# Side chains at the interface of a minibinder and an S100-A6-like protein

The starting design was a helical minibinder of 92 residues, modelled against Protein S100-A6-like from Percomorphaceae.

Target sequence: MSAQPEPCMTNLKEAVFLLIGTYNKYASVEGCKKTLSKNEFKTLIQTEMPELLEKSTCEVGINKLFTDLDQNGDNVVDFQEFVSAVADLACCYHELCPNE

Starting design: SHRIRRRFRRVRRRMLRNVRFTVRTLRGRIGKADVLDIVLTFRVAKRKMIQAILAGRDPNASIPEYIRELRKIFRRVGGTKKQVRKIIRKVQ

Modelled complex:
């Protein structure tokens, strides 16, 4: 029985799952927890947002961003920390895009 | 504990309002990498303000350094004197 006739996915649901999936693509399992190391975070930025590396935001910018995200100082970034920064970026990128 | 949570919410709201104003005012002069630098600068200041509140210290003590970091960004992206004055006034 294949079927309920409801929408499989909405844009908002897709955005949430893409955010989760993007984090999980690069985060490795350390013990029972999936987290981003500094190297995995660098790989994520290089692959998903390479424009951040093109000008003055090379190694120093990535180090500053990782340090900002690692709020508890355990040298990994968890999902909640990652989403917090994405939200701030989204709010600021929204200011670049006029609503016309 | 309610008072402290309200102070944290005010700092977070103020800083988000300020960073959005900064980006909006510099629209047309900045790209995505510049937005990241601006966001990082405000997030560092926000953390220092929250830490100061927890320590019973003046949360605004970090503002002068913060303005210095913003001015480096403004010089790099070519902000006009009028734009820079508007942003600095709002941050203070």
């Amino acid at each position: 029985m294949s079927a309920q006739p409801e929408p499989c996915m909405t844009n908002l649901k897709e955005a949430v799952f893409l955010l989760i999936g993007t984090y999980n693509k690069y985060a490795s399992v350390e013990g029972c927890k999936k987290t981003l190391s500094k190297n995995e975070f660098k790989t994520l930025i290089q692959t998903e947002m390479p424009e951040l590396l093109e000008k003055s935001t090379c190694e120093v910018g990535i180090n500053k961003l990782f340090t900002d995200l690692d709020q508890n100082g355990d040298n990994v970034v968890d999902f909640q920390e990652f989403v917090s920064a994405v939200a701030d970026l989204a709010c600021c990128y929204h200011e670049l895009c006029p609503n016309e | 504990s309610h008072r402290i949570r309200r102070r944290f919410r005010r700092v977070r709201r103020r800083m988000l309002r300020n960073v959005r104003f900064t980006v909006r005012t510099l629209r047309g002069r900045i790209g995505k990498a510049d937005v990241l630098d601006i966001v990082l600068t405000f997030r560092v200041a926000k953390r220092k303000m929250i830490q100061a509140i927890l320590a019973g210290r003046d949360p605004n003590a970090s503002i002068p350094e913060y303005i210095r970091e913003l001015r480096k960004i403004f010089r790099r992206v070519g902000g006009t004197k009028k734009q820079v004055r508007k942003i600095i006034r709002k941050v203070q």

The structures and binding effects described here were all inferred by computation, and none was measured.

The binder rested on the target through two helices and the loop between them. Helix 1 and the loop lay against the target's C91, C92, E95 and L96. Helix 2 set hydrophobic side chains against the target's L52, L65, L89, C92, Y93 and L96, then presented basic ones to its D68 and D88. Each design below added one mutation to the incumbent, meaning the best design up to that point, and was compared with it.

## The hydrophobic and basic stretches of helix 2

The design with V35→A was predicted to bind far worse than the start. The valine had nestled against the target's C92, Y93 and L96, whereas the alanine variant could not be placed reliably on the target. Removing two methyl groups probably left this hydrophobic patch poorly filled.

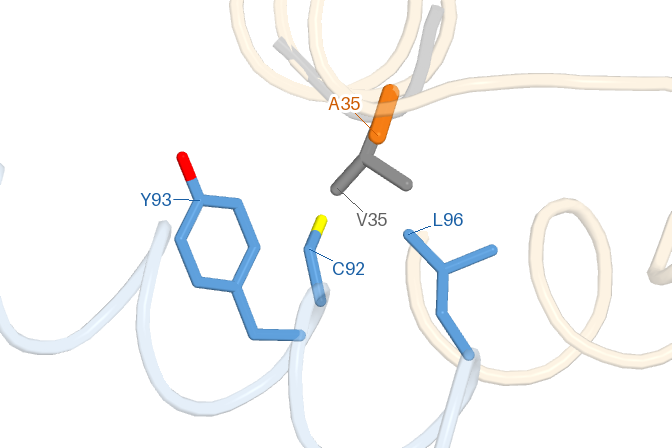
V35→A beside the target's C92, Y93 and L96, with the old side chain in gray, the new one in orange and target residues in blue. The close-ups each come from a single predicted structure, whose polar contacts are dashed; some don't hold up in repeat predictions, and the text doesn't count them.

R47→M, further along helix 2, also made predicted binding far worse. The arginine had lain against the target's D68, forming a salt bridge to its side chain and a hydrogen bond to its backbone. Methionine is long and flexible but can do neither, which may explain why no dependable arrangement of the complex emerged.

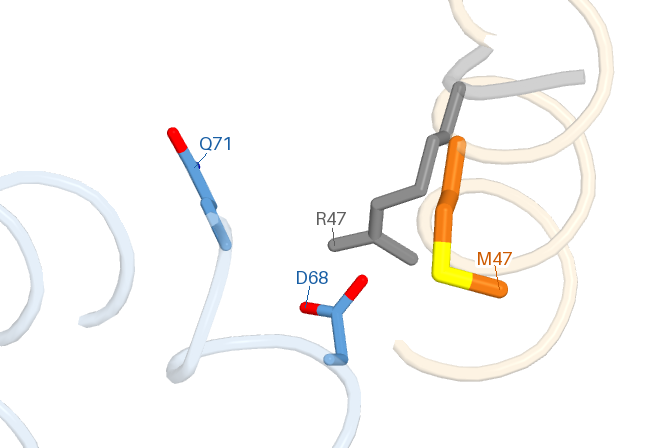
R47→M with the target's D68 and Q71.

With L36→F, the binder was predicted to bind better, and this design became the incumbent. Leucine had touched the target's L52 and L89, while phenylalanine touched L52 and L65. The broader ring plausibly fitted this leucine-rich surface more fully. The binder's A33 and D34 also gained a packing contact and a salt bridge, respectively, with the target's K55, although the binder's R76 brought a like charge near that lysine.

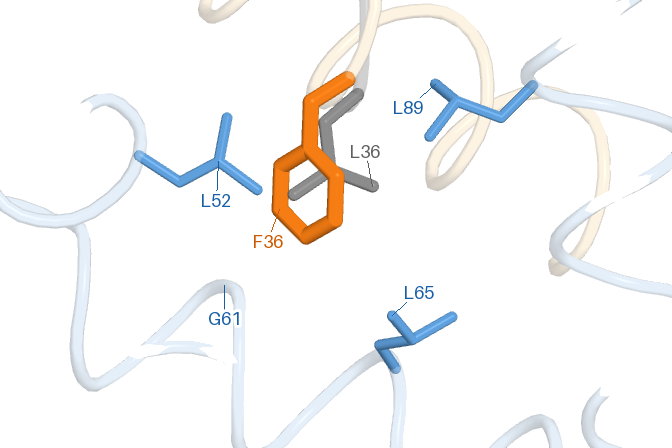
L36→F among the target's L52, G61, L65 and L89.

K32→R left predicted binding about the same and was not kept. At the beginning of helix 2, lysine had leaned on the target's Y93 and hydrogen-bonded to it through the binder's backbone. Arginine retained the packing without that bond, apparently at little cost.

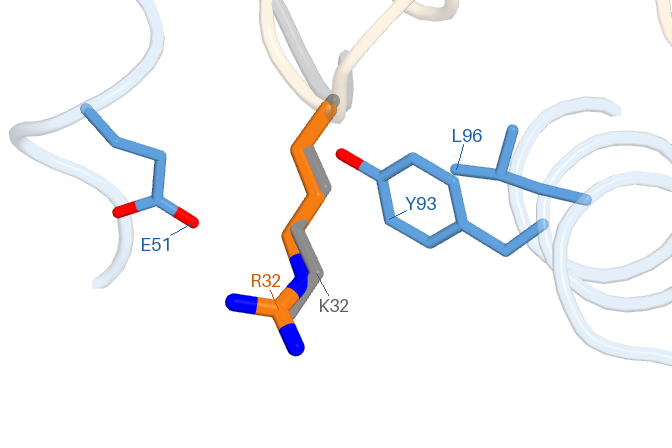
K32→R near the target's E51, Y93 and L96.

The charge reversal R43→D gave a design predicted to bind far worse. This helix 2 arginine had formed salt bridges with the target's D68 and D88, hydrogen-bonded to S84 and touched A85. The variant had no reliable docked position, probably because aspartate put a negative charge between two acidic target residues.

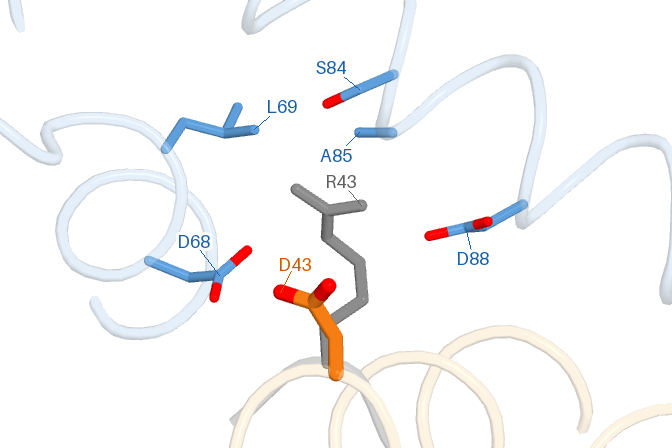
R43→D laid onto the earlier design's pose, with the target's D68, L69, S84, A85 and D88.

## Along the target's C-terminal helix

On helix 1, R24→F was predicted to make binding far worse. Arginine had supplied a salt bridge to the target's E95, and with phenylalanine the binder's placement became uncertain. A neutral aromatic ring was presumably a poor partner for the carboxylate.

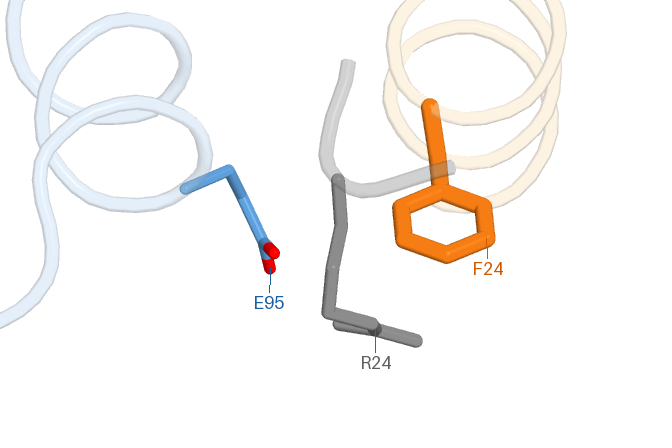
R24→F and the target's E95.

The V39→L design was predicted to bind worse. From the middle of helix 2, leucine reached the same target residues as valine: D88, L89 and C92. Elsewhere, however, the binder's V23 lost contact with the target's C92, its F42 lost contact with D88, and its K32 lost the backbone hydrogen bond to Y93. The extra carbon may have propped apart an already snug interface.

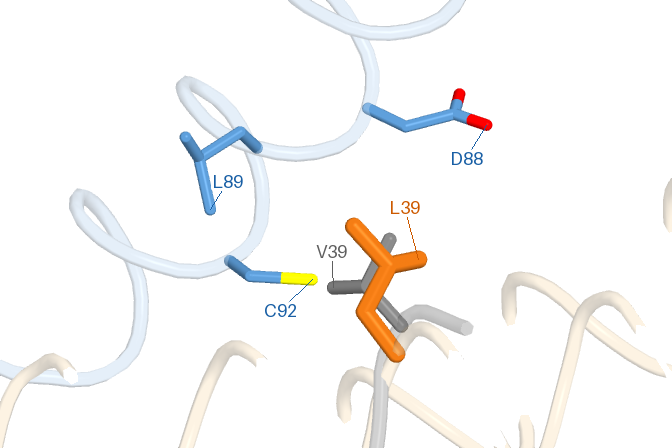
V39→L against the target's D88, L89 and C92.

Predicted binding was essentially unchanged by K46→S, so the incumbent stayed. Serine gave up the lysine's salt bridge from helix 2 to the target's D88 and found no lasting contact of its own. Other changes may have compensated: the binder's R12 paired with D88, its D37 hydrogen-bonded to the target's S56, and its R76 no longer sat near the target's K55.

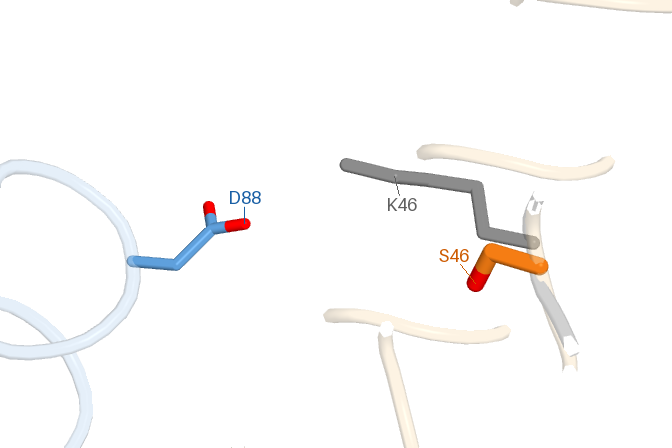
K46→S and the target's D88.

V19→A produced a design predicted to bind better, and it was carried forward alongside L36→F. On helix 1, valine had pressed against the target's C92, which alanine only grazed. The contacts did not explain the gain, though a smaller side chain might have let the helix settle more comfortably.

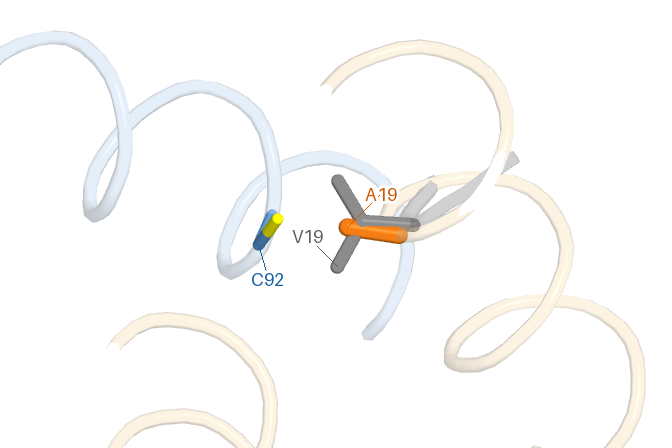
V19→A beside the target's C92.

## The polar edges of helix 2

Against this new incumbent, the R47→H design was predicted to bind worse. Here the arginine only skimmed the target's T67, D68, D70 and Q71, and histidine brushed just D68 and Q71. The binder's F42 also lost its contact with the target's D88. Shorter and mostly uncharged, histidine probably complemented this acidic region less well, since charges can attract without close contact.

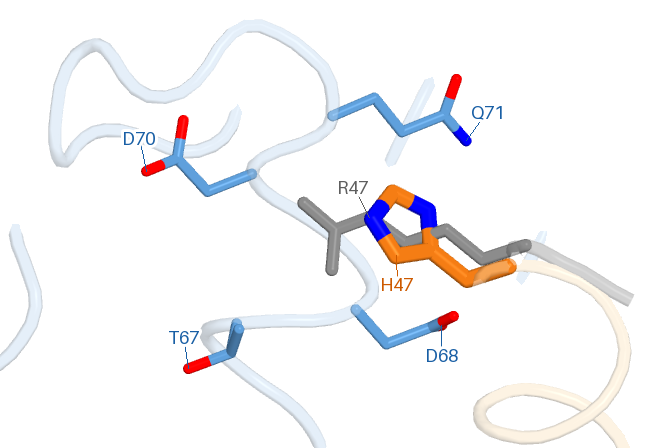
R47→H near the target's T67, D68, D70 and Q71.

A design carrying K32→Y was predicted to bind about as well as the incumbent, which stayed in place. Tyrosine preserved both the packing and the backbone hydrogen bond with the target's Y93, and also reached L96. Together with the arginine result, this suggested that the position tolerated different large side chains.

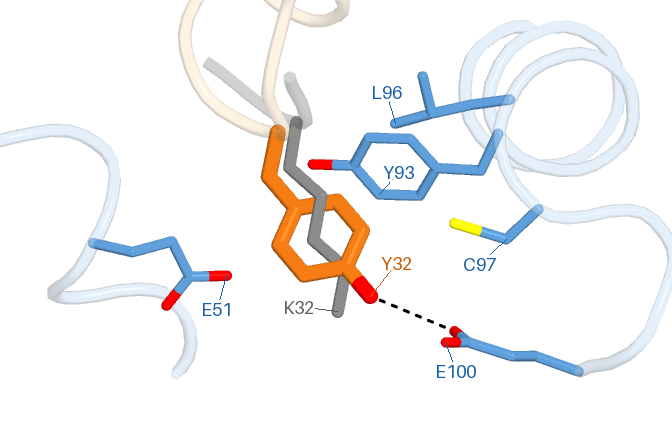
K32→Y with the target's E51, Y93, L96, C97 and E100.

For D34→Y, the prediction was far worse binding. The aspartate made only glancing contact with the target's K55 in this incumbent, yet the tyrosine variant yielded no trustworthy complex. Losing a negative charge near that lysine, or adding bulk, may have mattered, but so faint a contact did not account for the size of the effect.

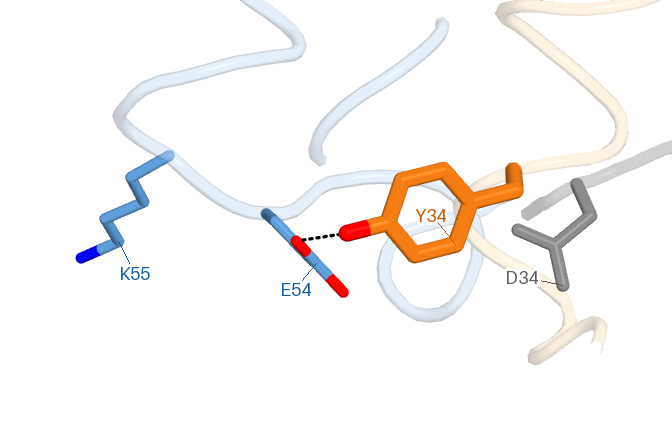
D34→Y near the target's E54 and K55.

With R47→Y, the design was predicted to bind worse. Tyrosine replaced the arginine's light contacts around the target's D68 with packing against L69. Meanwhile, the binder's R20, F36 and L40 lost contact with the target's C91, L65 and K64, respectively. One new hydrophobic contact apparently did not make up for these losses and the missing charge.

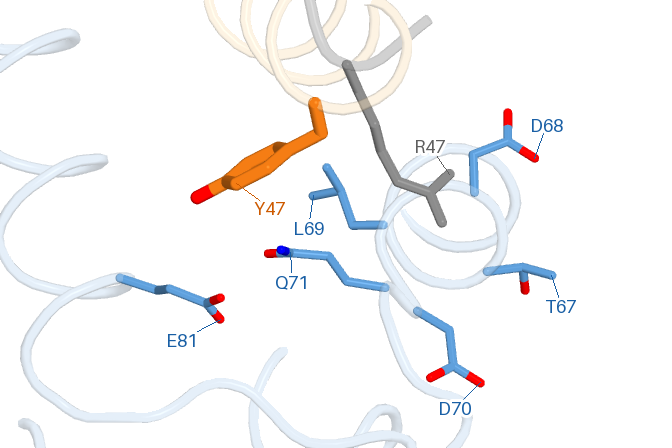
R47→Y among the target's T67, D68, L69, D70, Q71 and E81.

## The surface around the target's L65

F36→T made predicted binding worse. Phenylalanine had spanned the target's L52 and L65, but threonine reached only L52. The binder's K32 also lost its backbone hydrogen bond to the target's Y93, while its L40 picked up a contact with D68. A small, polar side chain probably covered the leucines too sparsely.

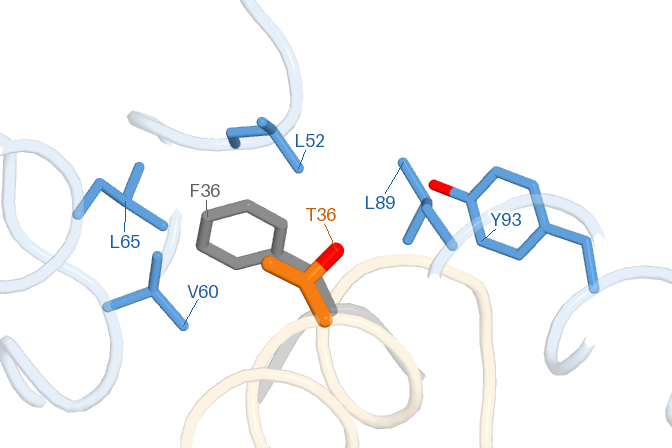
F36→T with the target's L52, V60, L65, L89 and Y93.

One helical turn away, L40→V gave a design predicted to bind better, which became the incumbent. Valine kept the leucine's contacts with the target's K64 and L65 and added G61. The binder's F36 now reached the target's G61 and I62, and the binder's E69, on helix 3, formed a salt bridge with the target's K64. Although the binder's R43 lost its contact with the target's A85, the shorter side chain seemed to allow a closer fit overall.

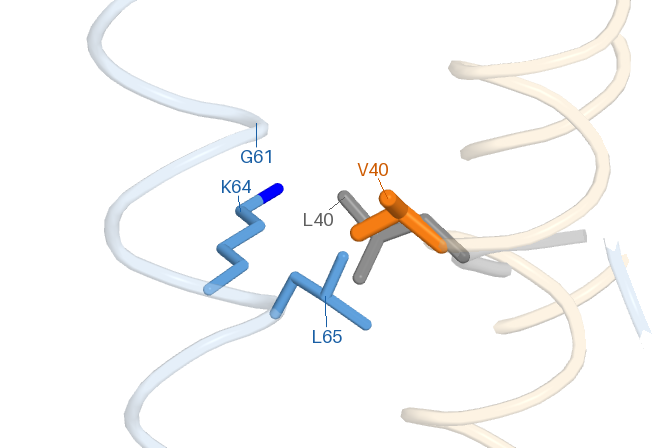
L40→V against the target's G61, K64 and L65.

## Helix 1 beside the target's E95

The R20→Y design was predicted to bind far worse. Arginine had rested on the target's C91 and E95 and formed a salt bridge with the latter. Tyrosine touched both, and C92 as well, but the salt bridge disappeared, as did the contact between the binder's V40 and the target's G61. The charge pairing was probably worth more than the added packing.

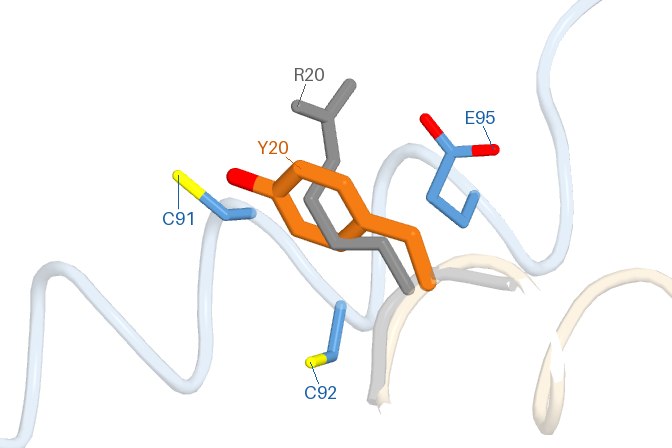
R20→Y beside the target's C91, C92 and E95.

## The whole interface

The best design of the series carried V19→A/L36→F/L40→V. It was predicted to bind far better than the start, and its interface was modelled with confidence.

Final design: SHRIRRRFRRVRRRMLRNARFTVRTLRGRIGKADVFDIVVTFRVAKRKMIQAILAGRDPNASIPEYIRELRKIFRRVGGTKKQVRKIIRKVQ

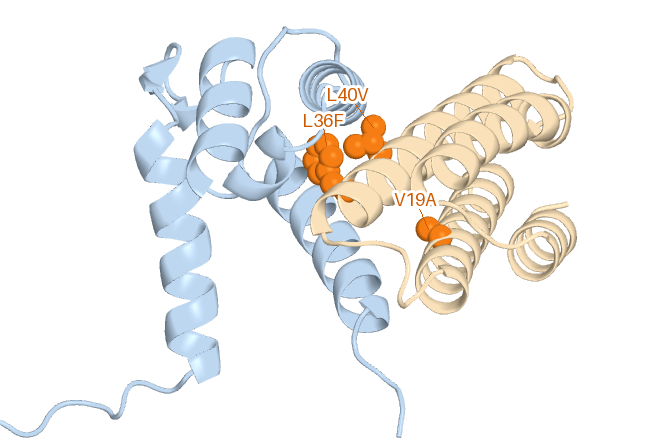
The whole final complex, with the target in pale blue, the binder in pale orange and the side chains that differ from the start as orange spheres.

Against this target, the predictions favored a closely fitted hydrophobic core on the binder's helix 2. Valines at 35 and 39 suited the patch around the target's C92, while phenylalanine at 36 and valine at 40 suited the surface around its L65. The preferred size depended on the site: larger did better at 36, smaller did better at 39, 40 and helix 1 position 19, and alanine appeared too small at 35.

Around that core, the predictions favored complementary charges: binder arginines at 20 and 24 for the target's E95, at 43 for its D68 and D88, and at 47 near its D68. Aspartate was favored over tyrosine at binder position 34, near the target's K55. Binder positions 32 and 46 tolerated the replacements tried. The changes to avoid, by these predictions, were trading those four arginines for neutral or acidic residues, shrinking 35 or 36, and adding bulk at 34 or 39.